Q: What is the starting design, and how does it sit?

A: It is a nanobody against a Vibrio thioesterase. Every structure and binding outcome here is predicted rather than measured.

Target: MKITEFIKTFDVRFTDLNAGNHLSNHMFLAYITDHLSCYLNEHGWSLGNIYGYSTLLTEVSIKFKREVFEFDQVTLRISETNIKSRKLSIHFTATVKDKIVATSVHDYSLMKDNRISSISEDVTKLFLI

Starting binder: QVQLVESGGGLVQAGGSLRLSCAASGSITNVFSTGWYRQAPGKERELVAAILSGGFRYYADSVKGRFTISRDNAKNTVYLQMNSLKPEDTAVYYCNFDPLGGEGVYGDGDEYWGKGTPVTVSS

Computed backbone of the complex, before any changes:
């Protein structure tokens, strides 16, 4: 299964809300992290172990367009990946009832022995679209 | 004020191709997304494809691998190349521009919509 075919939906819970009664901005990051963890698990890996490397989230850019409320069903998709020698960028798109509510770009480094490593061919295959 | 004009729709046989165009007649800057929705008779309007802020693209699952969205920034024009068309793709296709700076933090701002271009795919 390609990473762009791995689609998850979550229902917004009361405990996901901020004081303004919509999905907390940090909970979006939490659900994205879970999405990536689940994808890696489908391939026998984890965020802490991809071919002996761990992931380090180094940068996040999120654009929020529409408020998301309790009981909304949010669908997360990975719309693009970009792989450079030391950087993996994963692009997420969130929709509610076919409206795009947020987009994000997450940059990861791969770590081994407390050092950033080049992204190997084996790791690259997990993120090819 | 921005107006959107779709073109390129029509009747095509299953397996055929069409290219839709959407030209903006006015200045649009700082869009959150631009793209295409469609609405078949008796169904709700659904998102088909979009170019998002930052330049990456979104496709609905039903069209992945068959449709390609692109943009000509100099002409403020968005294209939808539709290949391997199926009867299920029959709908009115609407161009959409969703401004980045037109809302409060999370609100639905004024989107711009075209009038639609009908596409019919015969079996």
């Amino acid at each position: 299964m390609k990473i762009t075919e791995f689609i998850k939906t979550f229902d917004v819970r009361f405990t996901d809300l901020n004081a303004g009664n919509h999905l907390s901005n940090h909970m979006f990051l939490a659900y994205i992290t879970d999405h990536l963890s689940c994808y890696l698990n489908e391939h026998g890996w984890s965020l802490g172990n991809i071919y002996g490397y761990s992931t380090l989230l180094t940068e996040v850019s999120i654009k929020f367009k529409r408020e998301v409320f309790e009981f909304d069903q949010v669908t997360l998709r990975i719309s693009e990946t970009n792989i450079k020698s030391r950087k993996l960028s994963i692009h997420f798109t969130a929709t509610v009832k076919d409206k795009i509510v947020a987009t994000s770009v997450h940059d990861y480094s791969l770590m081994k022995d407390n050092r950033i490593s080049s992204i190997s061919e084996d790791v690259t295959k997990l993120f090819l679209i | 004020q921005v107006q959107l004009v779709e073109s390129g729709g029509g009747l095509v046989q299953a397996g055929g191709s069409l290219r839709l165009s959407c030209a903006a007649s006015g200045s649009i800057t700082n869009v959150f997304s631009t793209g295409w929705y469609r609405q078949a008779p008796g169904k709700e309007r659904e998102l088909v494809a979009a170019i998002l802020s930052g330049g990456f693209r979104y496709y609905a699952d039903s069209v992945k691998g068959r449709f390609t969205i692109s943009r000509d920034n100099a002409k403020n024009t968005v294209y939808l190349q539709m290949n391997s068309l199926k009867p299920e793709d029959t709908a009115v296709y609407y161009c959409n521009f969703d401004p980045l700076g037109g809302e409060g933090v999370y609100g639905d701002g004024d989107e711009y919509w075209g009038k639609g271009t009908p596409v019919t795919v015969s079996s």

Numbering runs sequentially along each chain, not by an antibody scheme. The binder's CDR2 lies across target strands, with L52, F56 and Y58 covering target residues including R77, H91, T93 and T103. The acidic CDR3 faces the target's K65, R66 and K99.

Q: Does the binder grip more tightly with the mutations F32M, F56Y and E103D?

A: No, predicted binding is far weaker. Binder F32 in CDR1 rests against target K63, K65 and I100, and F56 against S79, E80 and H91, while E103 in CDR3 has no steady partner. The mutant has no reliable pose, and the three effects cannot be separated.

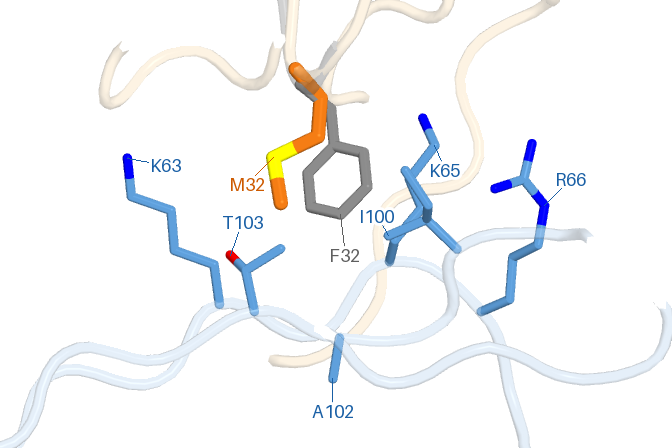
F32M near target K63, K65 and I100, with the old side chain gray, the new one orange and target residues blue. Throughout, dashed lines are the polar contacts of just the one model drawn; some don't hold up in repeat predictions, and the text doesn't count them.

Q: Is G54E a weaker or stronger partner?

A: Stronger, the prediction suggests. This CDR2 glycine has no lasting contact, whereas glutamate lies against target K63 and forms a salt bridge, a plausible source of the gain. Binder R57 also picks up a salt bridge to target E80. This mutant becomes the reference.

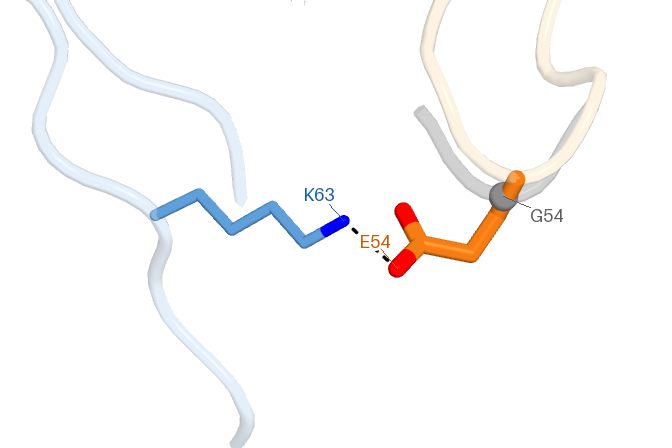
G54E beside target K63.

Q: Does F56Q with D98W and Y106K retain, exceed or fall short of the reference's binding?

A: It falls far short in the model, with no dependable pose. The mutations remove the ring against target E80 and H91, binder D98's salt bridges to target K65 and R66, and the CDR3 tyrosine against target E67. Any of these could matter.

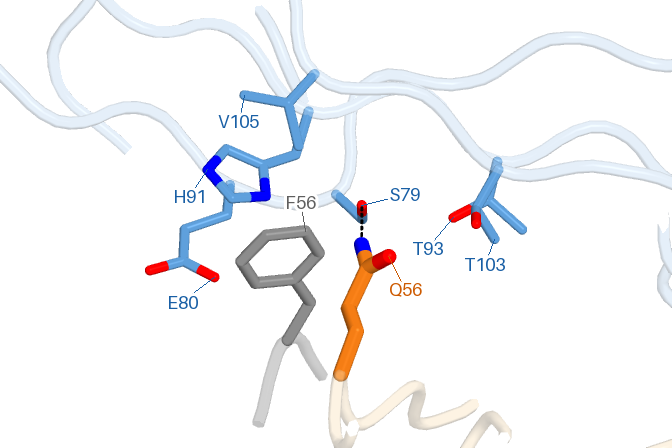
F56Q near target E80, H91 and V105.

Q: Would binding be better or worse after G55Y, Y106Q and D108Y?

A: Much worse, as predicted. Binder G55 in CDR2 has no regular partner, Y106 leans on target E67, and D108 pairs with target R66. The mutant finds no convincing placement, so no single cause emerges.

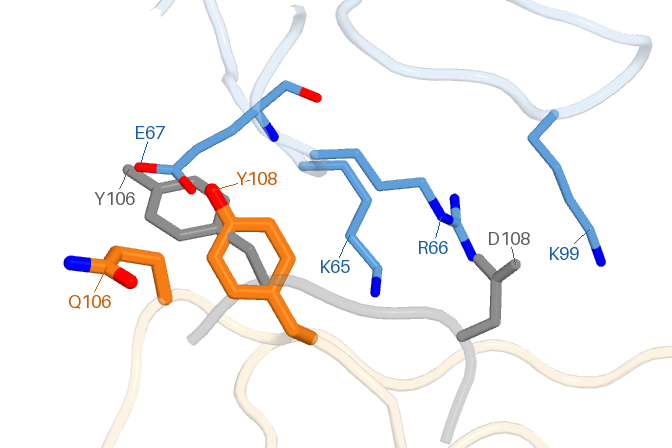
D108Y and Y106Q laid onto the reference pose, near target K65, R66 and E67.

Q: Is binding preserved, improved or reduced by Y58K?

A: Sharply reduced, by prediction, and the pose becomes uncertain. The tyrosine hydrogen-bonds to target R77 and covers R77, T93 and T95. Lysine probably suffers both from lacking the ring and from bringing positive charge beside an arginine.

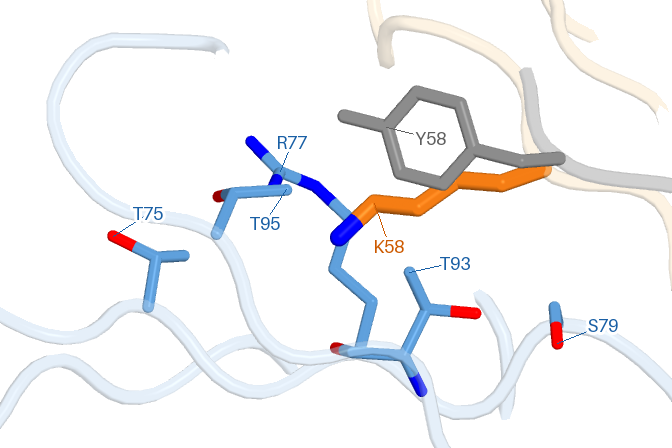
Y58K laid onto the reference pose, near target R77, T93 and T95.

Q: I only have budget for mutants that improve binding. Does L52F qualify?

A: It qualifies; predicted binding rises. Leucine touches only target T103, while phenylalanine also reaches H91 and I100. The larger ring seems to fill this patch of strand better. L52F joins G54E in the reference.

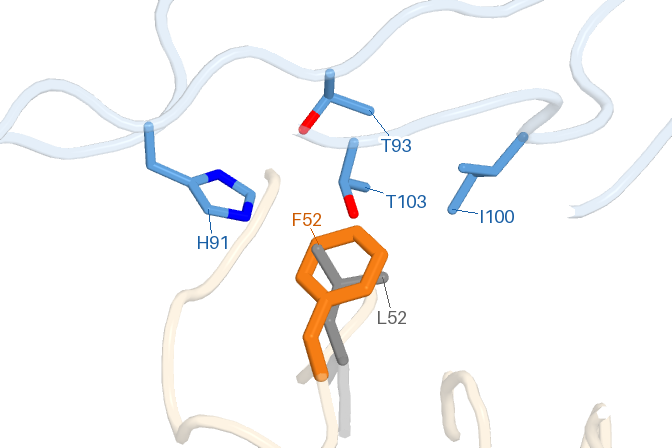
L52F among target H91, I100 and T103.

Q: Does E111L bind more tightly than the reference?

A: No, modelled binding is weaker. This CDR3 glutamate forms salt bridges with target R66 and K99, and leucine makes no lasting contact. The basic pair apparently favors an acidic partner.

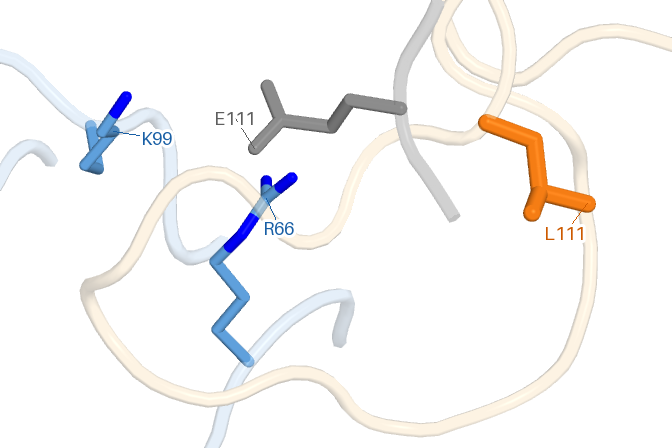
E111L near target R66 and K99.

Q: Is R57L a stronger or weaker partner?

A: Weaker, it appears from the model. Both residues hydrogen-bond to target E80 through their backbone, but only arginine adds a salt bridge. That suggests the charge itself contributes at this CDR2 position.

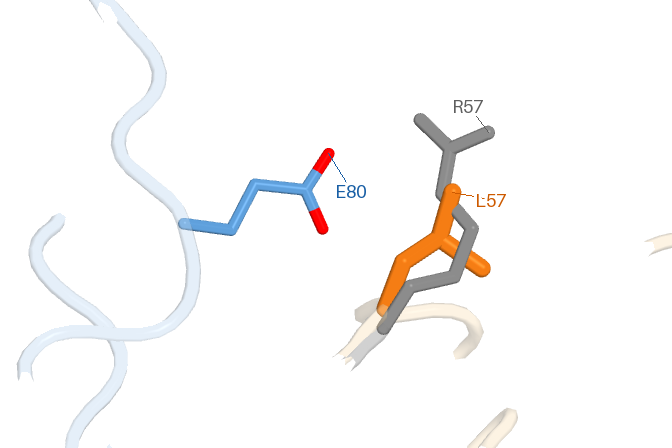
R57L beside target E80.

Q: Does F56Y with P99I and L100W match, exceed or fall short of the reference?

A: It is predicted to exceed it. Binder Y56 keeps the phenylalanine's contacts with target E80, H91 and V105, and binder I99 keeps the proline's backbone hydrogen bond to target K65. Binder L100 only grazes K65, whereas tryptophan spreads over target K63, F64 and K65. That added surface is a tempting explanation, but no mutation is isolated. All three enter the reference.

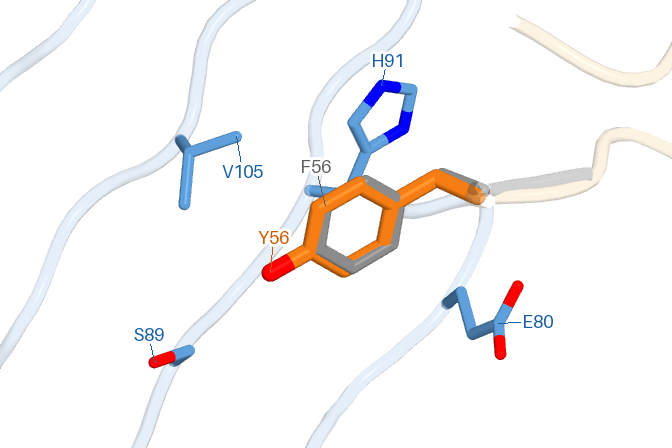
F56Y against target E80, H91 and V105.

Q: Would Y56R bind better or worse?

A: Far worse, according to the prediction. Arginine gains hydrogen bonds to target S79, H91 and T103, but gives up the ring's packing on E80 and V105. Nearby, binder F52 loses target H91 and binder S53 loses its hydrogen bond to target K63. New polar contacts seem a poor substitute for an aromatic fit.

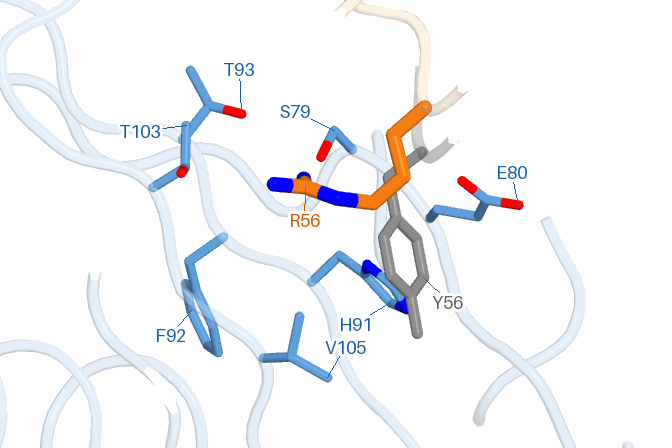
Y56R near target S79, E80, H91 and T103.

Q: Does Y58L preserve, improve or reduce binding?

A: It reduces computed binding. Leucine still lies against target R77, S79 and T93, but cannot make the tyrosine's hydrogen bond to R77, and binder L47, F52 and S53 each lose a contact. Hydrophobic bulk alone looks insufficient.

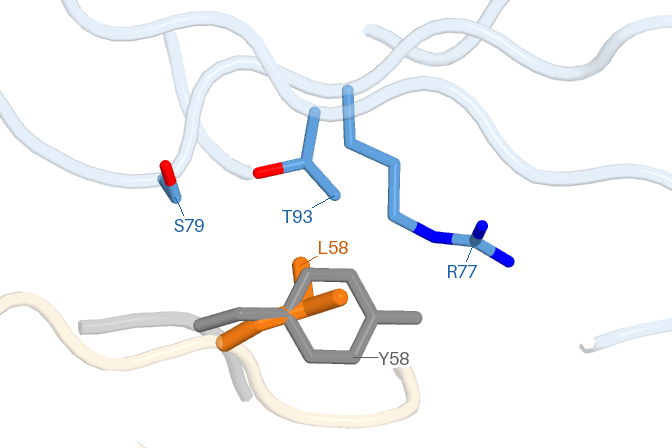
Y58L against target R77, S79 and T93.

Q: Would Y58S earn a place in a budget reserved for improvements?

A: It wouldn't; predicted binding drops. Serine has a hydroxyl but only brushes target R77, S79 and T93, and the hydrogen bond to R77 disappears. Taken with lysine and leucine, this suggests the site favors tyrosine's combination of a broad ring and a far-reaching hydroxyl.

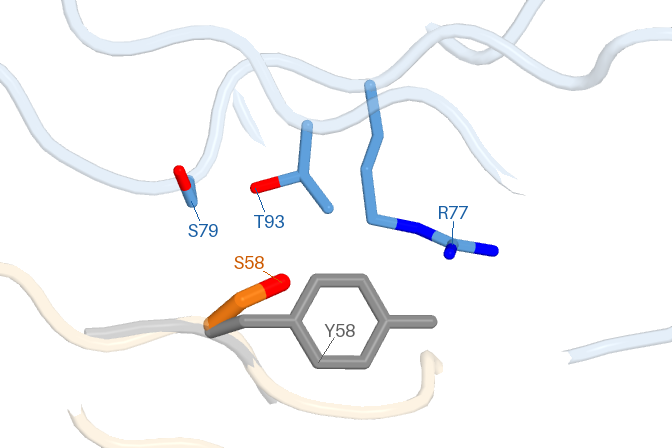
Y58S near target R77, S79 and T93.

Q: Does D108S tighten binding?

A: No, predicted binding is essentially unchanged. In the current reference, binder D108 no longer holds its earlier salt bridge to target R66, and serine only skims target K65. There is probably little to lose, and the reference keeps aspartate.

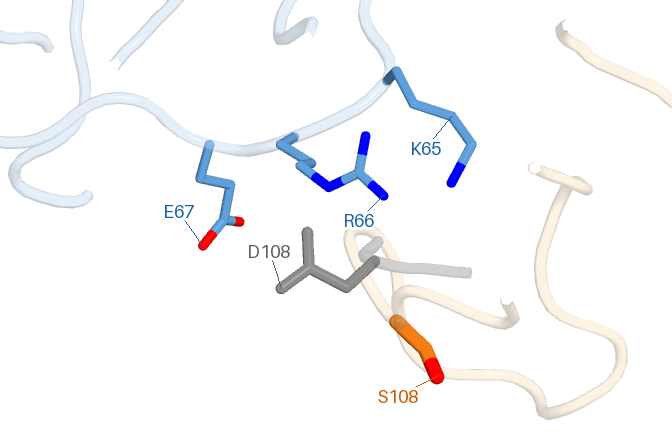
D108S near target K65, R66 and E67.

Q: Is G109D a weaker or stronger partner?

A: Apparently neither, in the model. Neither glycine nor aspartate at this CDR3 position keeps contact with the target, so the extra charge presumably goes unused. The reference stands.

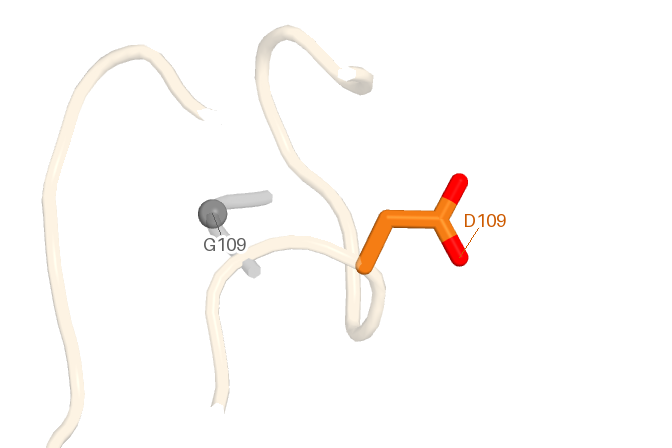
G109D, with the old binder laid onto the new pose and no target residue close enough to draw.

Q: Does D98T with I99D and D108W retain, exceed or fall short of the reference's binding?

A: It is predicted to fall far short, with no trustworthy pose. Binder D98 had salt bridges to target K65 and R66, I99 a backbone hydrogen bond to K65, and D108 no steady partner. Losing the salt bridges may matter, but the mutations come together.

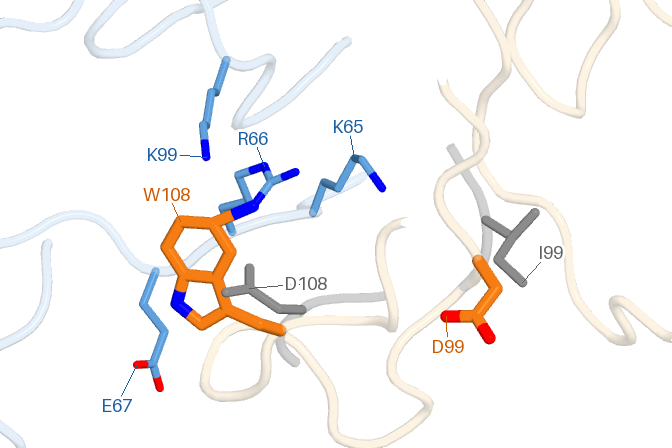
D108W and I99D near target K65, R66, E67 and K99.

Q: Which design is best overall?

A: The one carrying L52F, G54E, F56Y, P99I and L100W. It has a confidently modelled interface and is predicted to bind far better than the start.

Final binder: QVQLVESGGGLVQAGGSLRLSCAASGSITNVFSTGWYRQAPGKERELVAAIFSEGYRYYADSVKGRFTISRDNAKNTVYLQMNSLKPEDTAVYYCNFDIWGGEGVYGDGDEYWGKGTPVTVSS

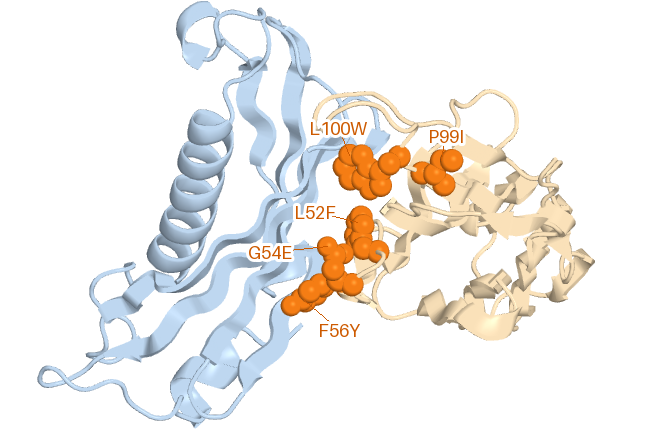
The final complex, with the target pale blue, the binder pale orange and side chains that differ from the start as orange spheres.

Q: What does this target want from a binder?

A: The predictions favor aromatic CDR2 side chains across its strands: phenylalanine at binder 52 against target H91, I100 and T103, a ring at 56 against E80, H91 and V105, and tyrosine at 58 against R77. They also favor matched charges, with binder E54 meeting target K63, binder R57 meeting target E80, and binder E111 meeting target R66 and K99. Binder F32, D98 and W100 engage the target's K63 to R66 stretch and look worth keeping, though their evidence comes only from combined mutations.

The predictions argue against trading the rings at binder 56 and 58 for basic side chains, shrinking 58, or replacing the salt bridges at 57 and 111 with leucine. Small changes at binder 108 and 109, away from steady contact, appear to offer little.